Mutating a helical minibinder against a Tenacibaculum DUF4252 protein

The starting design was a 70-residue minibinder of three helices, modelled with its first and third helices against a DUF4252 domain-containing protein from Tenacibaculum.

Target sequence: MKKLFFLATLFFSVVSYSQIEFVESTKVDIVGQVEFVYLEKVGDNESYNLFYKNINNPINEYVFFSFNNTDNDVEKLHQIMLRGFEEMPRNKFQIKANGDVIFFKYERGDDGEMRMQIQQYVSRDPDVMTVSKFLTLSEVNKLFQK

Starting binder sequence: DENMALVIRVSMVIFKAKRAAEEGGDLEKLLEILQKAYEVLEKRGSDFEDMKDQKELIRILKKEIRKLMQ

Predicted complex (target, then binder):
């Protein structure tokens, strides 16, 4: 029975594809964007997607993770990202978003400013990890319209 | 913009199809989904670089799925 539920979820995704043009025309609101990284609100149900270009792929592949804003989660996500710019951690921050594990890696650039990269393992192959470009503090704030 | 919004929607489809194929999903249905996504990009008819790349990603994934069906 759990496999049938998983297949039903997959078929729901198929239905969502069939309605791609409909959803585009009526239900998606871009909250904020910087080059290659997009935060969008989907519908009226406080569902959000964060998309980023996977810079590990020479072809322009976009990947994403989803979350719901049921407990001020958009602001919580923003504050988690900002905390790394302050703390300058050597280890990645880790969050869980709808069953997906997302990492935030912080690194000082050649100009001496901290930058953050979003990372996600999206395949059973543990050597396959998608990564965003490194974002400055200003870019992270712009993504959340701050 | 409308072109980038379409790229994002198609990218979501490609990403979900790739994961579903790895997890033992219905490969014939995934090929149908990917073909429809390809046709949506073709109907838009833009030279937008990201759209060309989505078409190429679809071709690659369809080829991989067909190999799994052998």
């Amino acid at each position: 029975m759990k496999k049938l539920f998983f297949l039903a979820t997959l078929f729901f995704s198929v239905v969502s594809y069939s309605q791609i043009e409909f959803v585009e025309s009526t239900k998606v609101d871009i909250v904020g964007q910087v080059e290659f990284v997009y935060l969008e609100k989907v519908g009226d149900n406080e569902s959000y997607n964060l998309f980023y270009k996977n810079i590990n792929n020479p072809i322009n592949e976009y990947v994403f993770f989803s979350f719901n804003n049921t407990d001020n989660d958009v602001e919580k996500l923003h504050q988690i990202m900002l905390r790394g710019f302050e703390e300058m951690p050597r280890n990645k921050f880790q969050i869980k978003a709808n069953g997906d594990v997302i990492f935030f890696k912080y690194e000082r650039g050649d100009d001496g400013e901290m930058r953050m990269q979003i990372q996600q393992y999206v395949s059973r192959d543990p050597d396959v990890m998608t990564v965003s470009k490194f974002l400055t503090l200003s870019e992270v704030n712009k993504l959340f319209q701050k | 913009d409308e072109n980038m919004a379409l790229v994002i929607r198609v990218s979501m489809v490609i990403f979900k199809a790739k994961r579903a194929a790895e997890e033992g999903g219905d490969l014939e249905k995934l090929l149908e989904i990917l073909q429809k996504a390809y046709e949506v990009l073709e109907k838009r008819g833009s030279d937008f670089e990201d759209m060309k790349d989505q078409k190429e990603l679809i071709r690659i994934l369809k080829k991989e799925i067909r190999k799994l069906m052998q």

Along binder helix 1, Met4, Val7, Ile8, Ser11, Met12 and Phe15 covered a largely aromatic target surface formed by Tyr38, Phe51, Tyr62, Val63, Phe64 and Val122. Binder Arg9 and Arg19 formed salt bridges with target Glu40 and Asp100, respectively, and binder Glu22 hydrogen-bonded to target Ser123. From helix 3, Asp50, Asp53, Gln54 and Leu57 met the target's Ile59, Asn60 and Glu61.

All structures, and every verdict on whether a mutation strengthened, weakened or maintained binding, were computed rather than measured. Each step mutated the template, meaning the best design up to that point.

1. D26G, in a binder loop, was expected to reduce affinity sharply. Asp26 had no stable contact with the target, yet the glycine variant could not be placed on the target with confidence. Glycine's flexibility may have loosened the link between helices, though no lost contact explained the result. The template was unchanged.

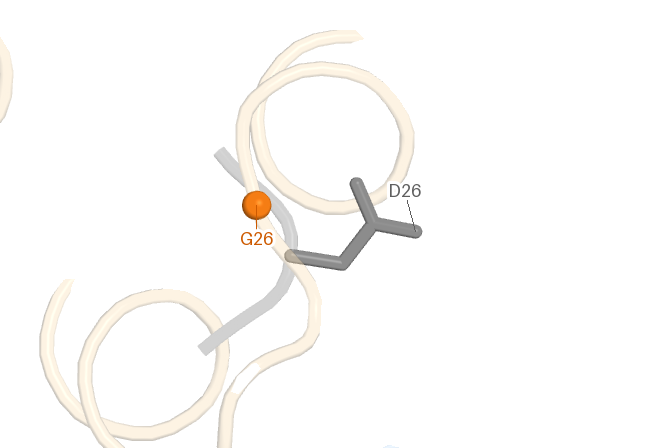
D26G overlaid on the earlier pose, with the old side chain gray and the new residue orange; target residues, blue in close-ups, are too distant to appear. Only one of the repeated predictions is pictured each time, with dashes for its possible hydrogen bonds; the discussion ignores those that don't recur across predictions.

2. L6F, in helix 1, was expected to leave affinity about the same and was not kept. Leu6 had only grazed target Glu24, and the larger phenylalanine found no lasting partner. The binder shifted and its Arg9 came against target Val23, without evident benefit.

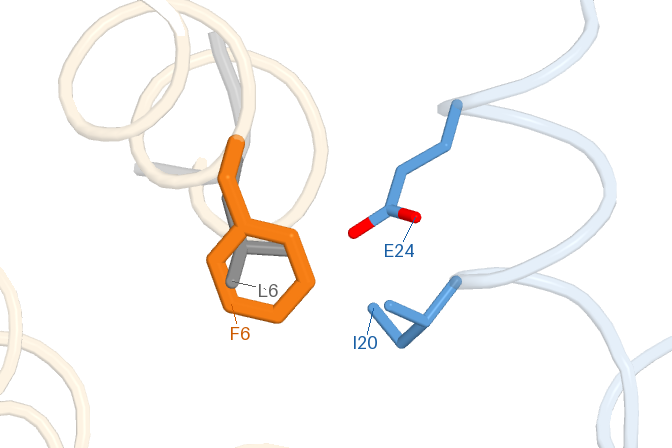
L6F with target Ile20 and Glu24.

3. I8L, also in helix 1, was expected to enhance affinity greatly. Leucine kept isoleucine's contacts with target Tyr38 and Phe51 and also reached Ile30, although binder Gln54 lost its hydrogen bond to the backbone of target Asn60. Leucine branches one carbon farther from the backbone than its isomer, which probably let it fit this hydrophobic patch better. The variant became the template.

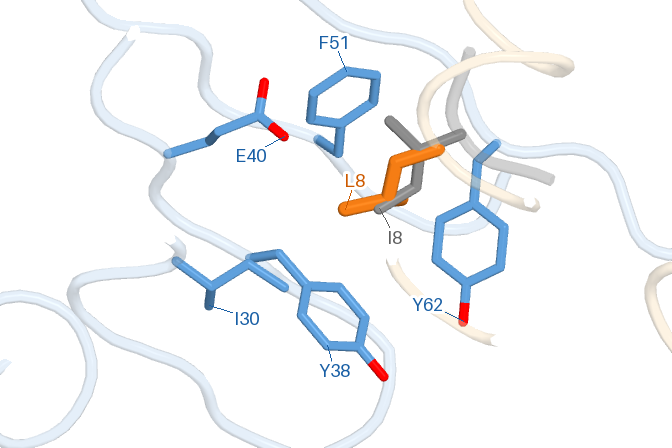
I8L among target Ile30, Tyr38, Glu40, Phe51 and Tyr62.

4. The helix 1 mutation F15Y was expected neither to help nor to hurt. Like phenylalanine, tyrosine lay against target Phe64 and Val122, but it gave up Val63, and its hydroxyl made no hydrogen bond to the target. Elsewhere, binder Val7 met target Tyr62 and binder Gln54 regained its bond to target Asn60. The template kept Phe15.

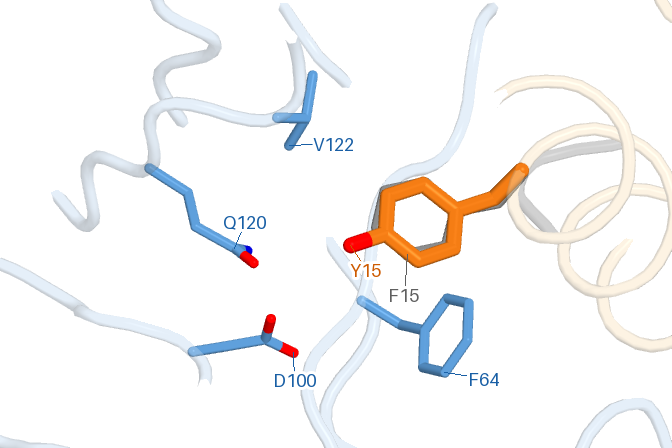
F15Y with target Phe64, Asp100, Gln120 and Val122, the old binder overlaid on the new pose.

5. Little change in affinity was expected from I33Y, in helix 2. Isoleucine had rested on target Ile20. In a shifted pose, tyrosine also reached target Ser16 and Tyr17 and hydrogen-bonded to the latter's backbone. The broader contact brought no predicted advantage, and the mutation was set aside.

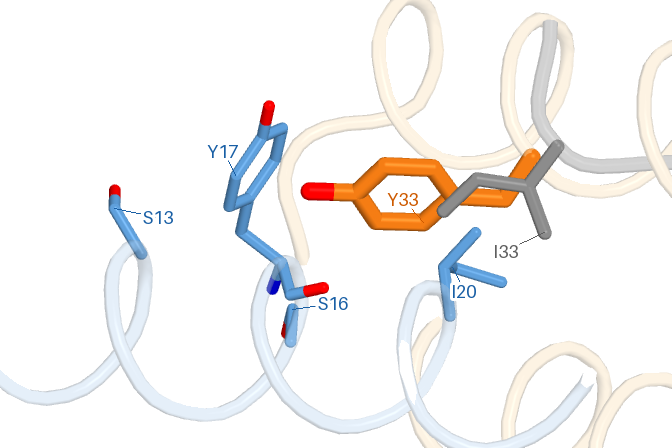
I33Y with target Ser13, Ser16, Tyr17 and Ile20.

6. A37V, in helix 2, was expected to hurt badly and was discarded. Ala37 had no regular target partner, and valine merely brushed target Val14. However, the pose moved, and binder Asp50 lost its hydrogen bond to target Asn60. Valine is bulkier than alanine and less suited to a helix, so it may have disturbed the arrangement of the binder's helices.

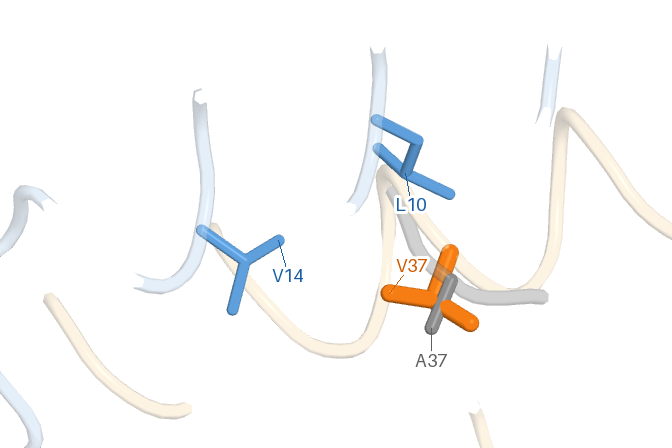
A37V with target Leu10 and Val14, the old binder overlaid on the new pose.

7. S11I, in helix 1, was expected to reduce affinity substantially. The small serine had fitted against target Tyr62, while isoleucine touched Phe51 as well. The binder shifted: its Met4 traded target Tyr62 for Ile30, and its Glu22 lost both packing and hydrogen bonding with target Ser123. The larger side chain probably wedged the helix out of position, and Ser11 was retained.

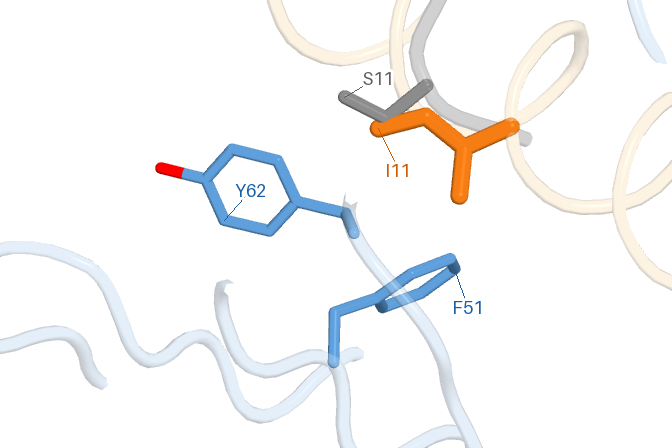
S11I beside target Phe51 and Tyr62.

8. E56I, in helix 3, was expected to help, and it entered the template. Glutamate and isoleucine both made only glancing contact with target Ile59. The gains appeared elsewhere, as binder Val7 and Asp50 settled against target Tyr62, with Asp50 also hydrogen-bonding to it. The benefit therefore seemed indirect, perhaps from removing a negative charge near the binder's Asp53.

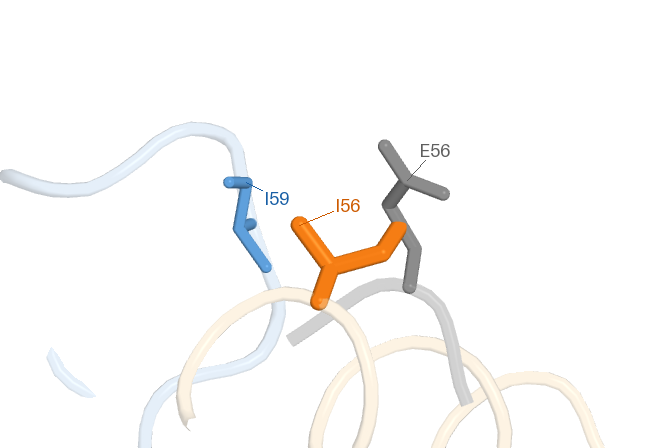
E56I near target Ile59.

9. With F15W, affinity was expected to stay much as it was. Tryptophan preserved the contacts with target Val63, Phe64 and Val122 and extended to Gln120 and Thr130. Binder Lys18 also met target Val122, while binder Glu22 lost a hydrogen bond to the backbone of target Arg124. A larger ring apparently offered no net gain, and it was not adopted.

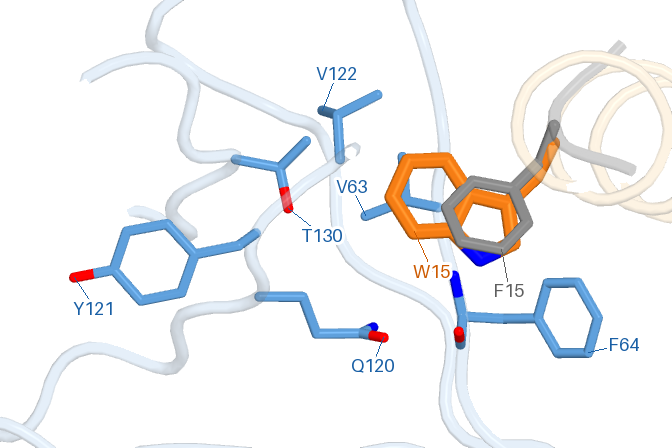
F15W among target Val63, Phe64, Gln120, Val122 and Thr130.

10. E23D, near the end of helix 1, was expected to make little difference. Glutamate had scarcely reached target Arg124, whereas the shorter aspartate formed a salt bridge with it. Charge pairs often gain little more than they pay in lost hydration, which may have been the case here. Glu23 remained in the template.

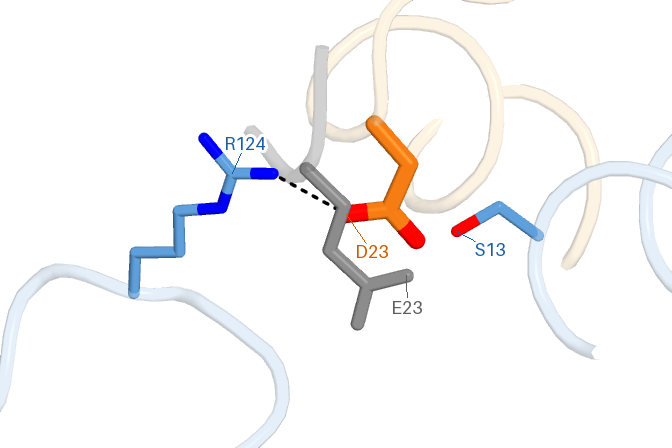
E23D with target Ser13 and Arg124.

11. D50S, in helix 3, was expected to leave affinity roughly intact. Aspartate had packed against and hydrogen-bonded to target Asn60 and Tyr62, but serine only skimmed them. The pose also shifted, and binder Val7 left target Tyr62. The contacts did not explain why these losses were tolerated. The template kept Asp50.

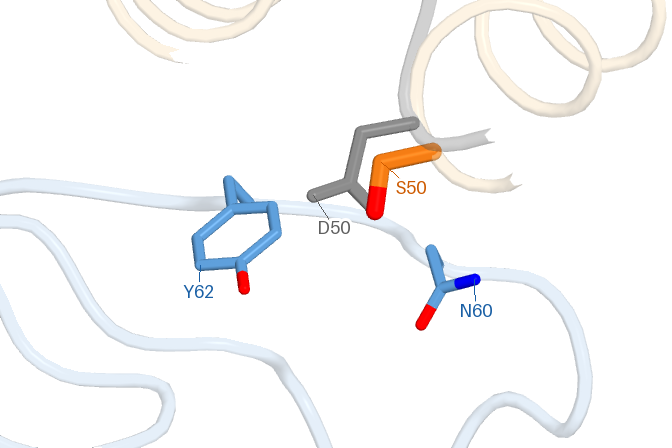
D50S beside target Asn60 and Tyr62.

12. F15Q was expected to enhance affinity. Glutamine still lay against target Val63, Phe64 and Val122, and it added a hydrogen bond to the backbone of Phe64, although binder Glu22 lost its bond to target Ser123. Phenylalanine, tyrosine and tryptophan had all lacked that backbone bond, suggesting that satisfying a polar group on the target strand mattered more than ring size. The mutation joined I8L and E56I in the template.

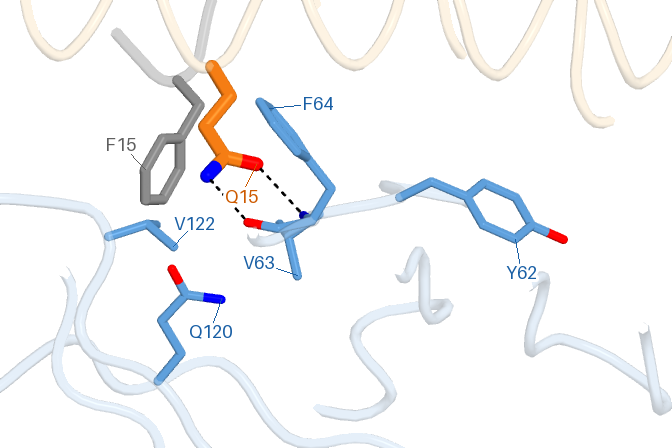
F15Q among target Tyr62, Val63, Phe64, Gln120 and Val122.

13. The helix 2 mutation K29V was expected to hurt severely and was rejected. Neither side chain made consistent contact with the target, yet the binder adopted a different pose. Direct contacts offered no explanation; replacing a charged, helix-friendly residue with a β-branched one may have altered the binder's own structure.

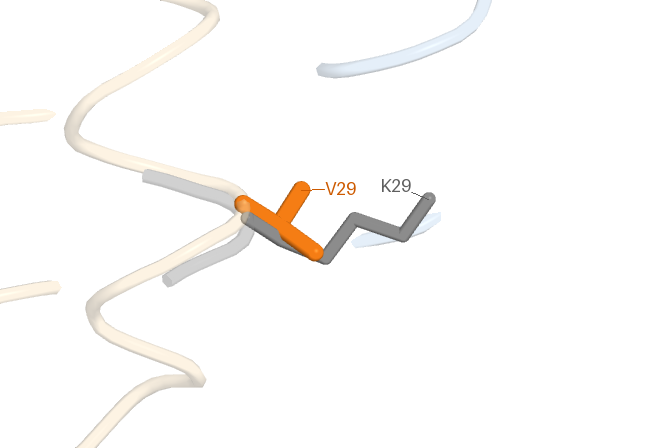
K29V, the old binder overlaid on the new pose, with no target residue near enough to draw.

14. No appreciable change in affinity was expected from E23I. Isoleucine, like glutamate, hardly met target Arg124, while binder Arg19 gained a hydrogen bond to target Gln120. Together with step 10, this suggested that charge mattered little at binder position 23. The template stood.

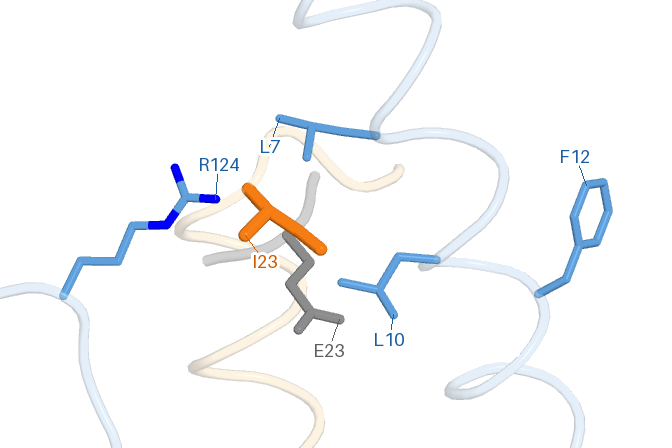
E23I with target Leu7, Leu10, Phe12 and Arg124.

15. M12K, in the middle of helix 1, was expected to reduce affinity greatly and was dropped. Methionine had nestled against target Asn49, Phe51 and Phe64. Lysine kept the aromatic contacts and formed a salt bridge with target Glu40, but binder Arg9 lost its own bridge to that residue. The pose shifted, and binder Asp50 lost its packing with target Asn60 and its hydrogen bond to target Tyr62. Lysine probably competed with an existing charge pair while bringing charge into a hydrophobic site.

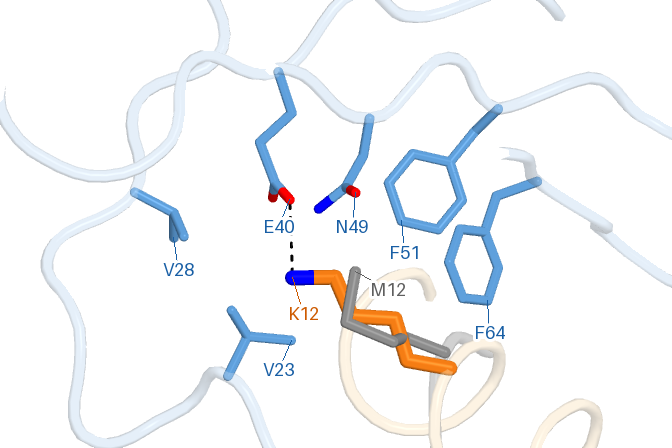
M12K among target Glu40, Asn49, Phe51 and Phe64.

16. L8I, which reversed step 3, was expected to hurt. In this template, leucine touched target Tyr38, Phe51 and Tyr62, whereas isoleucine failed to reach Tyr62. The extra partner differed from that in step 3, but both comparisons suggested that leucine's shape covered more of the patch. Leu8 stayed.

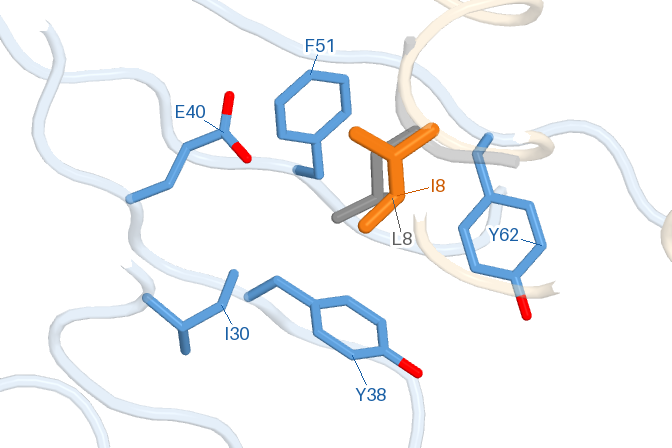
L8I among target Ile30, Tyr38, Glu40, Phe51 and Tyr62.

17. M12I was expected to preserve affinity at about the template's level. Isoleucine gave up methionine's contact with target Asn49 but held on to Phe51 and Phe64. Nonpolar contact with those rings seemed to be the position's main contribution. The mutation was not carried forward.

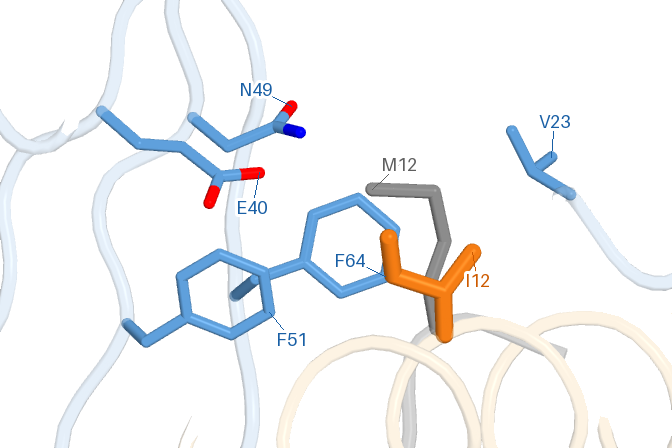
M12I with target Val23, Glu40, Asn49, Phe51 and Phe64.

18. M12V was expected neither to enhance nor to reduce affinity noticeably. The smaller valine also lost target Asn49 and kept Phe51 and Phe64, despite a shift in pose. This tolerance of size and branching supported charge as the cause of lysine's penalty. The template retained Met12.

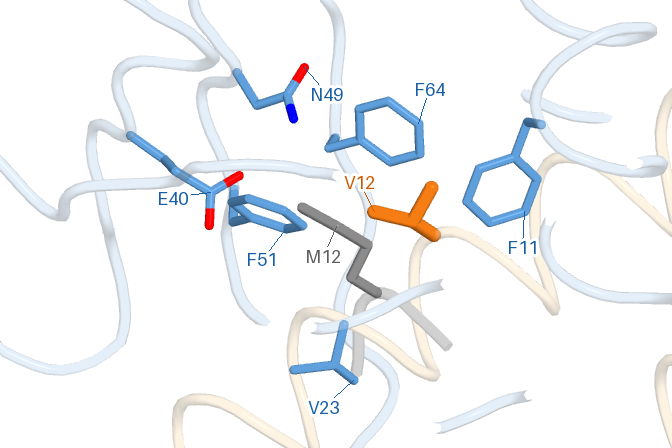
M12V with target Phe11, Val23, Glu40, Asn49, Phe51 and Phe64.

19. For K16N, in helix 1, affinity was expected to remain about level. Lysine's long side chain had lain along target Ile20 and Phe64, while the shorter asparagine only brushed Phe64. That packing appeared dispensable, but with nothing gained, Lys16 was kept.

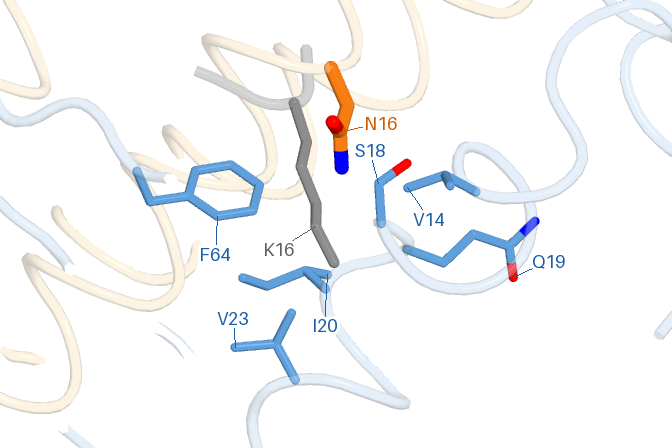
K16N with target Gln19, Ile20, Val23 and Phe64.

The best design was the template from step 12, I8L+F15Q+E56I. Together, its mutations were expected to enhance affinity greatly over the starting design, and its interface was predicted with confidence.

Final binder sequence: DENMALVLRVSMVIQKAKRAAEEGGDLEKLLEILQKAYEVLEKRGSDFEDMKDQKILIRILKKEIRKLMQ

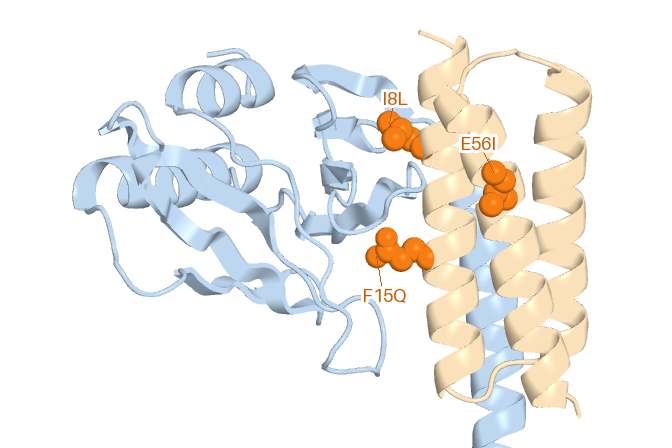
The final complex, with the target pale blue, the binder pale orange and the side chains of I8L+F15Q+E56I as orange spheres.

The predictions favored a binder that laid one helix across target Tyr38, Phe51, Tyr62 and Phe64. Alongside binder Met4 and Val7, this meant leucine rather than isoleucine at position 8, a small residue at 11, and a nonpolar one at 12, where methionine, isoleucine and valine all served. At 15, they preferred glutamine, which both packed and hydrogen-bonded to the target backbone, over the aromatic residues. Binder Arg9 and Arg19 paired with target Glu40 and Asp100, binder Glu22 met target Ser123 and Arg124, and binder Asp53, Gln54 and Leu57 held the target segment around Asn60, although none of these positions was varied. In helix 3, isoleucine was favored over glutamate at 56, and position 50 accepted either aspartate or serine.

The predictions disfavored a bulky, branched residue at binder position 11 and a positive charge at 12. They also penalized glycine at 26 and valine at 29 or 37, even though those positions had little or no contact with the target. Added contacts alone, whether from a larger ring at 15 or 33 or a salt bridge at 23, were not expected to enhance affinity.